Scientist: The target is ATP synthase subunit delta from Streptococcus: MTKKEQALIEQYAKSLVEVASEHHSLDALQADVLAILETFVTTNLDQSLSSQAVPHAEKIKLLTLLKGNNSVYMNNFLNLILQNEREAYLYQMLQAVLNEIAIVSNQYDVTVTSSLPLTEEQKSRVRAVVAKKFAVTAGRLIEKVDPSLIGGFIISVNNKVIDTSIRRQLQAFKMNLK

The starting binder is a 66-residue minibinder: QRKLTKEERKAVRKYFEAFLKALEEFIKAKNGSEKERKKARIAVRKALKAFSKVLDYIKKEAEEEQ

Predicted structure:
Amino acid sequence: MTKKEQALIEQYAKSLVEVASEHHSLDALQADVLAILETFVTTNLDQSLSSQAVPHAEKIKLLTLLKGNNSVYMNNFLNLILQNEREAYLYQMLQAVLNEIAIVSNQYDVTVTSSLPLTEEQKSRVRAVVAKKFAVTAGRLIEKVDPSLIGGFIISVNNKVIDTSIRRQLQAFKMNLK
Amino acid sequence: QRKLTKEERKAVRKYFEAFLKALEEFIKAKNGSEKERKKARIAVRKALKAFSKVLDYIKKEAEEEQ
Repeated sequence: MTKKEQALIEQYAKSLVEVASEHHSLDALQADVLAILETFVTTNLDQSLSSQAVPHAEKIKLLTLLKGNNSVYMNNFLNLILQNEREAYLYQMLQAVLNEIAIVSNQYDVTVTSSLPLTEEQKSRVRAVVAKKFAVTAGRLIEKVDPSLIGGFIISVNNKVIDTSIRRQLQAFKMNLK
Repeated sequence: QRKLTKEERKAVRKYFEAFLKALEEFIKAKNGSEKERKKARIAVRKALKAFSKVLDYIKKEAEEEQ
């Protein structure tokens, strides 16, 4: 992907987020984007929209199906994509919108890996640790269970990691005994 | 980049129409029961499998001709 293409993607994403933010509609926009991205992943829709084998008229049909019970901001954005023939970039633009919403709202999804499923009390503690250690608001908690963790948990948010697992502590101790 | 052959255009049209129909039903089913959503997901993924093979084939042919 070229530098010019990346700049275009970021321009579209920032403009959409700015408008939604001005109208206090970031939550609605985020919900729309997540729902559309779920459809993209399930149906591999980016392949169809980015393929040169698919005529533009057919790409219009695909995007028209995505319009519907969205906020006005999302539907206007989809119309702009169609008008400017930017369908090939839509998947990347939607991903960039989520990233921009996180930046503007200071709210990030959190991945938590633990040896056992988290209790609700543990989830609340994870949110508190994220707020304190990373100075961000925890969004969704994405739980992963890894039985090889002897104890503790691994928290990942905004490309930062806290690893408190006993497995890691034992590995670090073992290396120090050389 | 390269022009599609007559056979490639015919295959794209055929499998696109099947995918488009299945995608529409998948999106409609989001307001339905869990059973209806699961059925529609299976159908759209089946149509996708065939369509993706055509698109993958065409992409590989274009890359080999360069």

How does it sit?

Colleague: Two helices lie against the target. Helix 1 lays F16, F19, L20 and L23 across a patch including target L45, L62 and L65, while helix 2 runs along target T42, T43, N44 and Q47. All structures and binding changes here are computed, with no measurement to confirm them.

Scientist: What would you expect from the binder mutation F51Y?

Colleague: Much weaker predicted binding. F51, in helix 2, only grazes target S48 and V54, and with tyrosine no reliable pose emerges. Such light contacts don't explain the loss; perhaps the hydroxyl finds no room or partner.

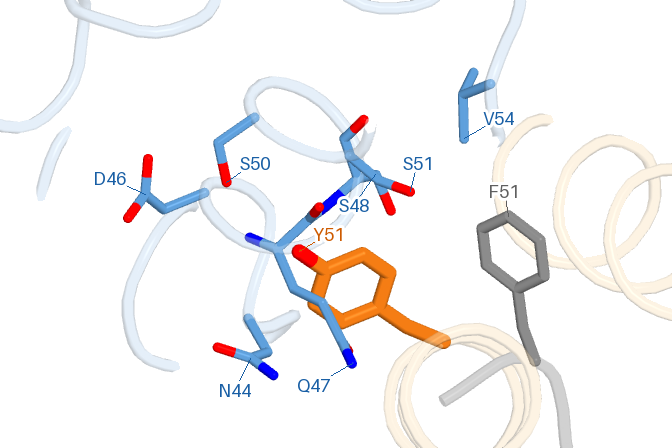
F51Y overlaid on the parent's pose near target S48 and V54, with the old side chain gray, the new orange and target residues blue. These views use one predicted model apiece and draw its polar contacts as dashes; the text counts only contacts that most of the models share.

Scientist: How would you classify the effect of F26Y on binding?

Colleague: Increased, by prediction. This helix 1 ring still rests on target T39, T42 and T43, and its new hydroxyl hydrogen-bonds to E38 and T42. That plausibly suits a surface offering both methyl groups and polar oxygens. This becomes the parent, the design that later mutations build on.

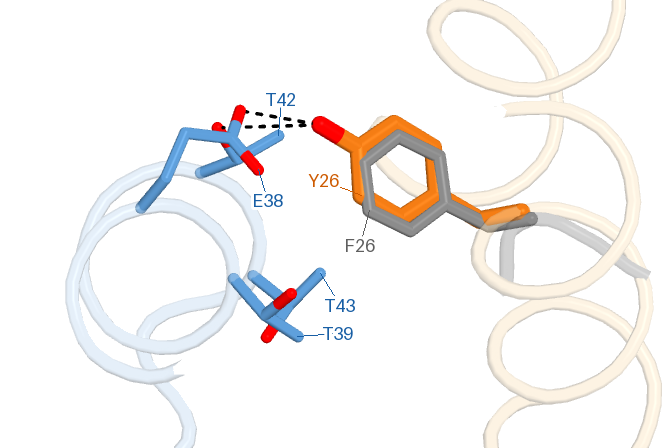
F26Y with target E38, T39, T42 and T43.

Scientist: What is the net effect of L20P?

Colleague: A large predicted loss. L20 lies against target K61, L62 and L65, whereas the variant has no dependable pose. Proline lacks a backbone NH and probably disrupts helix 1.

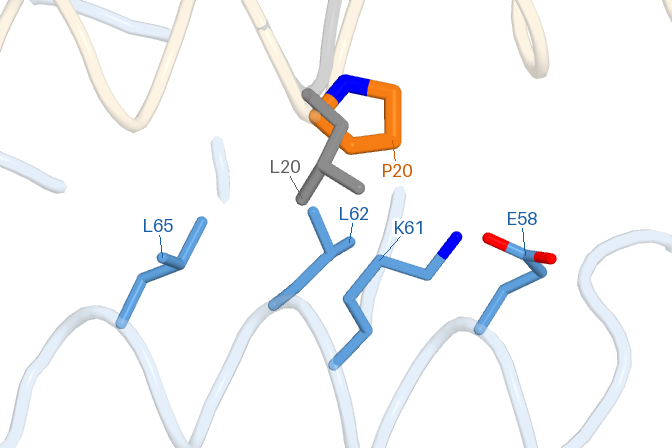
L20P with target K61, L62 and L65.

Scientist: Is the binder improved by L20Y with L48A?

Colleague: It appears not; predicted binding worsens sharply, and the placement becomes uncertain. Tyrosine enlarges position 20, while alanine removes the helix 2 side chain covering target T43 and N44. This step can't separate the two.

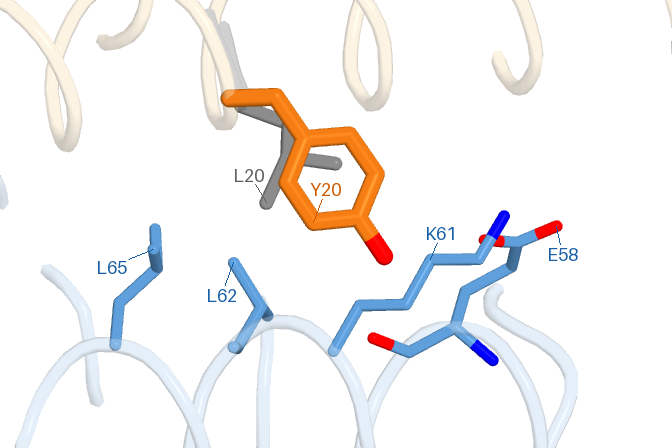
L20Y overlaid on the parent's pose near target K61, L62 and L65.

Scientist: What would you expect from Y26V with R45Y?

Colleague: Far weaker binding in the model, with no settled pose. Valine gives up the ring and hydroxyl that engage target E38 and T42, and R45, in helix 2, had hydrogen-bonded to T42's backbone. Either could matter.

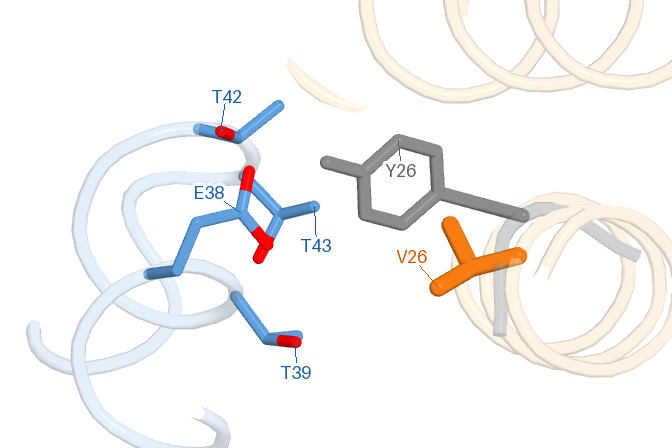
Y26V overlaid on the parent's pose near target E38, T39, T42 and T43.

Scientist: Does V12L increase binding, decrease it or leave it unchanged?

Colleague: Predicted binding decreases greatly. V12, in helix 1, meets A53 in a target loop. The leucine variant can't be placed reliably, perhaps because the longer side chain crowds a close fit.

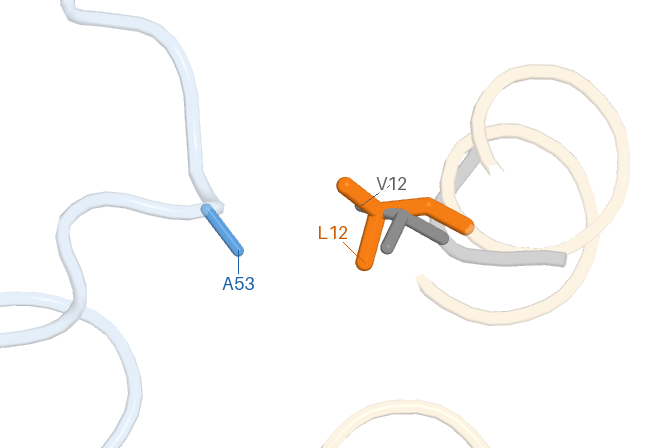
V12L with target A53.

Scientist: What is the net effect of F16L?

Colleague: A large computed loss. F16 spans target E58, K61 and L62; leucine reaches only E58. Binder L20 also loses target L65, and binder L55 loses V54. The broad ring seems to help seat both helices.

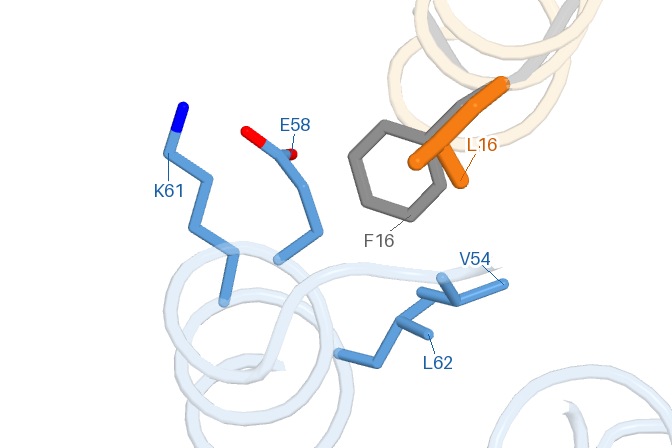
F16L with target V54, E58, K61 and L62.

Scientist: Do F19Y and Y26V together improve the binder?

Colleague: Apparently not; modelled binding drops steeply, with no trustworthy pose. F19 sits against target T43, L45 and L62, a largely nonpolar spot where a hydroxyl could be costly. But valine also strips away Y26's hydrogen bonds, so the cause is unresolved.

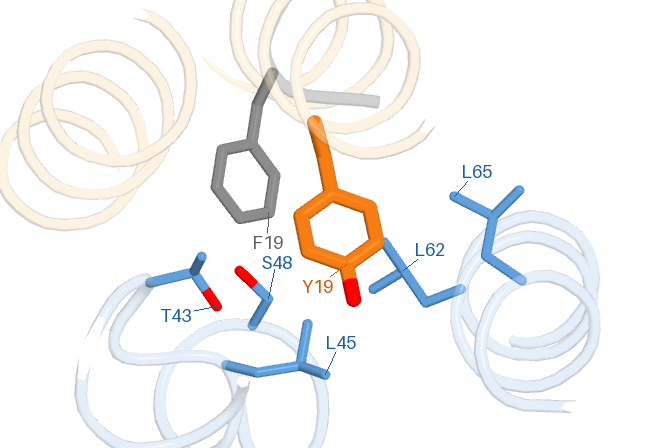
F19Y overlaid on the parent's pose near target T43, L45 and L62.

Scientist: What would you expect from F16N with E24F?

Colleague: Expect much weaker binding. No clear pose survives. A small amide replaces the ring over target K61 and L62, and a ring replaces the glutamate beside L65. F16L makes me suspect position 16, though E24F may contribute.

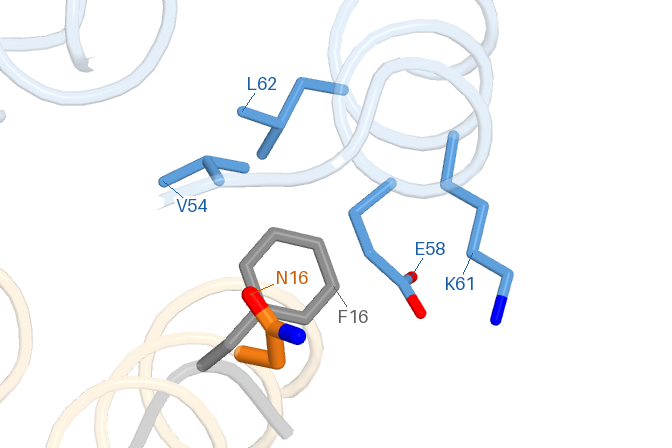
F16N overlaid on the parent's pose near target E58, K61 and L62.

Scientist: How would you classify Y26H?

Colleague: A large decrease in predicted binding, leaving the pose undetermined. Histidine is shorter and more polar, so it may neither reach target E38 nor cover the threonines as the six-membered rings do.

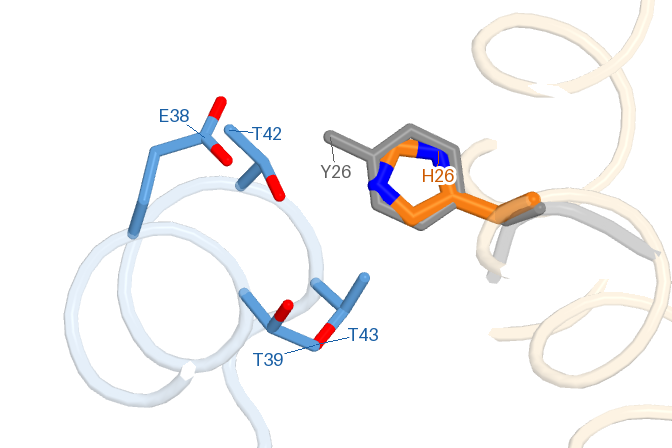
Y26H with target E38, T39, T42 and T43.

Scientist: What is the net effect of L20Y with G32K?

Colleague: A predicted gain, making this the new parent. Y20 keeps target K61 and L65 but leaves L62; its ring may suit lysine's long hydrocarbon stem. Position 32, in a binder loop, makes no lasting target contact as either residue. Neither mutation earns the credit alone, but tyrosine can be accommodated, which casts suspicion on L48A in the earlier pair.

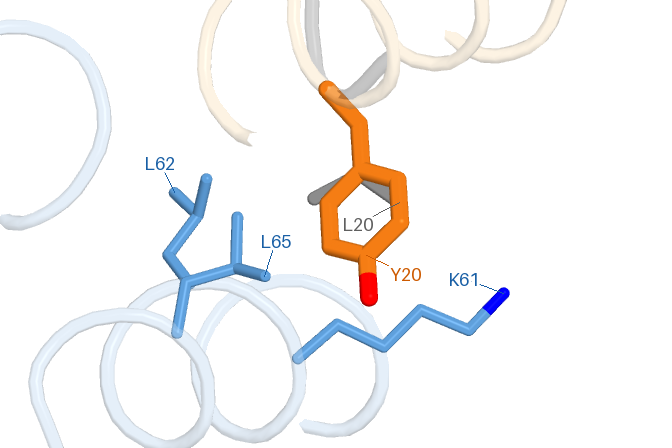
L20Y with target K61, L62 and L65.

Scientist: Is the binder improved by F16M?

Colleague: It appears not; computed binding worsens. Like leucine, methionine keeps target E58 but loses K61 and L62. Binder V12 also leaves target A53, and binder L55 leaves V54. Hydrophobicity without the ring's shape seems insufficient.

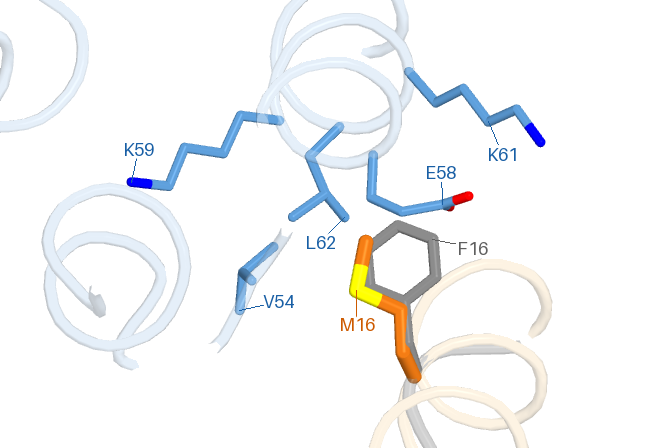
F16M with target E58, K61 and L62.

Scientist: What would you expect from R45I with S52T?

Colleague: Weaker binding is predicted. Isoleucine can't make arginine's hydrogen bond to the backbone of target T42 and hardly reaches that residue. Binder T52 preserves serine's bond to target Q47, though binder L55 slips off target S51. The missing bond is a plausible cause, but it isn't isolated.

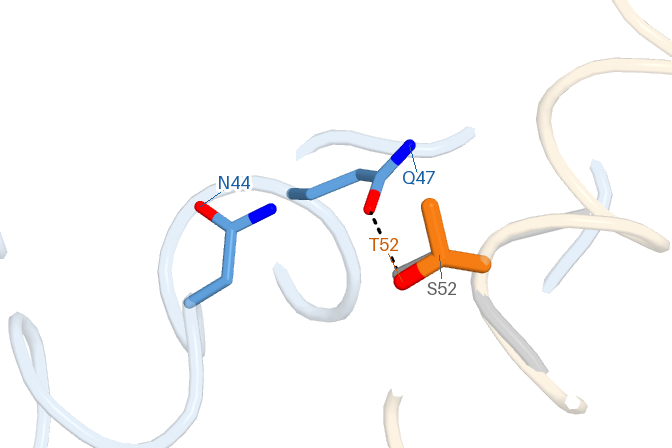
S52T with target N44 and Q47.

Scientist: How would you classify I27W?

Colleague: Predicted binding is greatly decreased. I27, in helix 1, rests on target L65. Tryptophan reaches I36, T39 and L66 and hydrogen-bonds to L65's backbone, and binder Y26 regains T39. However, binder F19 loses target L62 and binder R41 loses T42. The bulk may lever the binder out of position despite the new contacts.

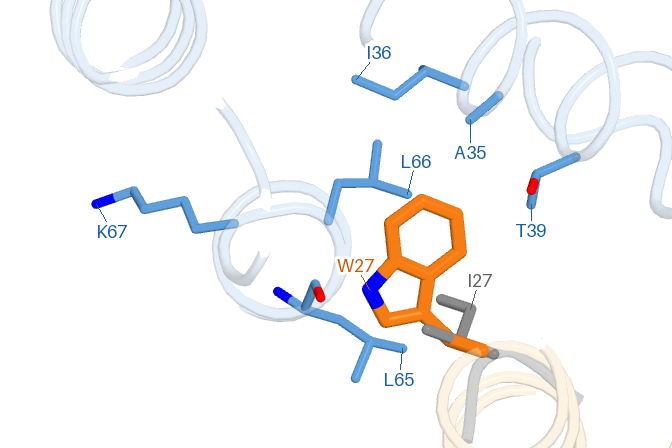
I27W with target I36, T39, L65 and L66.

Scientist: What is the net effect of R45Q?

Colleague: Essentially none predicted, so the parent stays. Glutamine keeps the hydrogen bond to target T42's backbone and also leans on that residue, while binder Y26 loses its bond to T42. Position 45 seems able to do without a positive charge.

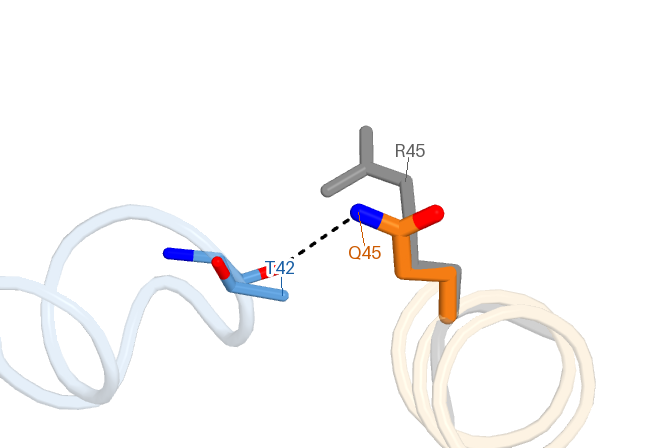
R45Q with target T42.

Scientist: Is the binder improved by E64A?

Colleague: It appears not; predicted binding hardly changes. Neither side chain, near the end of helix 2, has a persistent target contact. The parent keeps E64.

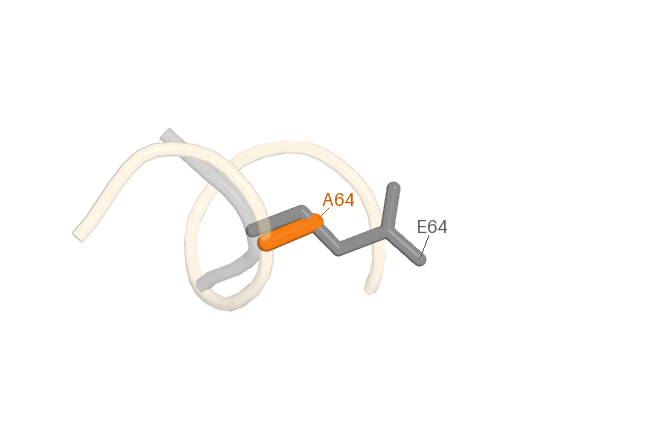
E64A, with no target residue close enough to draw.

Scientist: What would you expect from F19E with K30H?

Colleague: Expect far weaker binding, with no convincing pose. Glutamate brings charge toward target L45 and L62. Histidine, shorter and mostly neutral, is unlikely to preserve K30's salt bridge to target E38 or its hydrogen bonds to T39 and A35's backbone. Either mutation could be responsible.

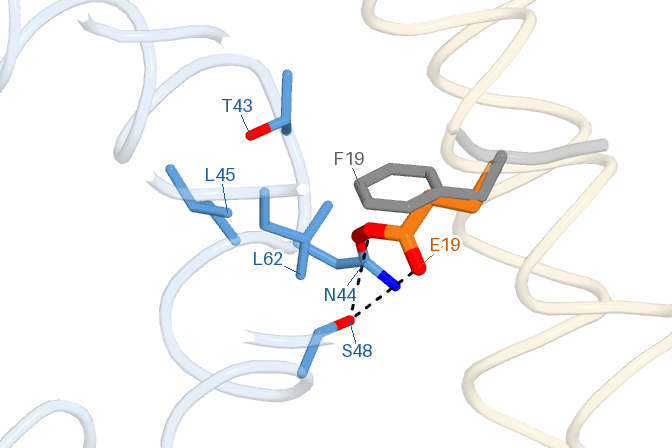
F19E overlaid at target T43, L45 and L62.

Scientist: How would you classify K53Q?

Colleague: About unchanged, by prediction. Binder position 53, in helix 2, doesn't steadily engage the target as lysine or glutamine, so its charge probably matters little. The parent stays.

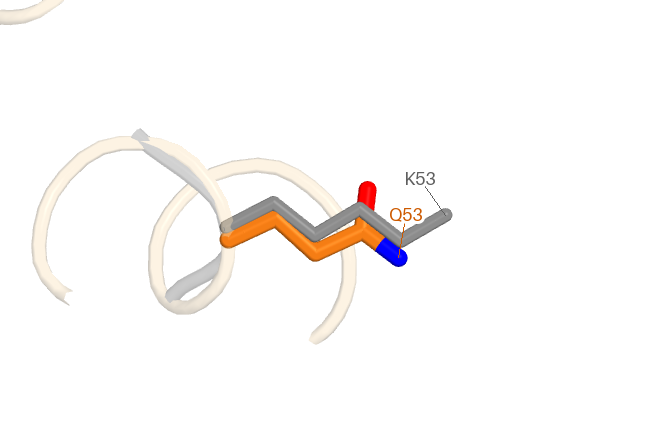
K53Q, with no target residue close enough to draw.

Scientist: Which design comes out best overall?

Colleague: The one carrying F26Y, L20Y and G32K, with a confidently modelled interface and better predicted binding than the start: QRKLTKEERKAVRKYFEAFYKALEEYIKAKNKSEKERKKARIAVRKALKAFSKVLDYIKKEAEEEQ

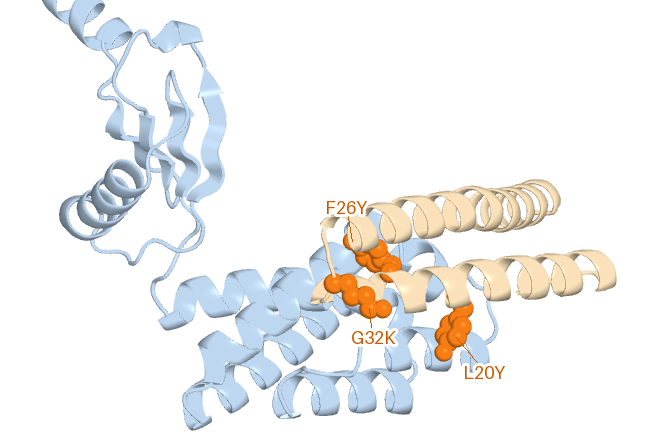
The final complex, with the target pale blue, the binder pale orange and side chains that differ from the start as orange spheres.

Scientist: So what does this target want from a binder?

Colleague: The predictions favor phenylalanine at binder position 16, spanning target E58, K61 and L62, and tyrosine at 26, combining contact with the threonines and hydrogen bonds to E38 and T42. They favor compact hydrophobic residues at 12 and 27, and phenylalanine at 51. Position 20 takes leucine or, at least alongside K32, tyrosine.

Less certainly, since these change only in pairs, they favor keeping F19 against target L45 and L62, L48 against T43, and K30 beside E38. Position 45 seems to suit a long hydrogen-bond donor, arginine or glutamine.

They argue against proline at 20, nonaromatic residues at 16, histidine at 26, and extra bulk at 12, 27 or 51, even when it brings new contacts.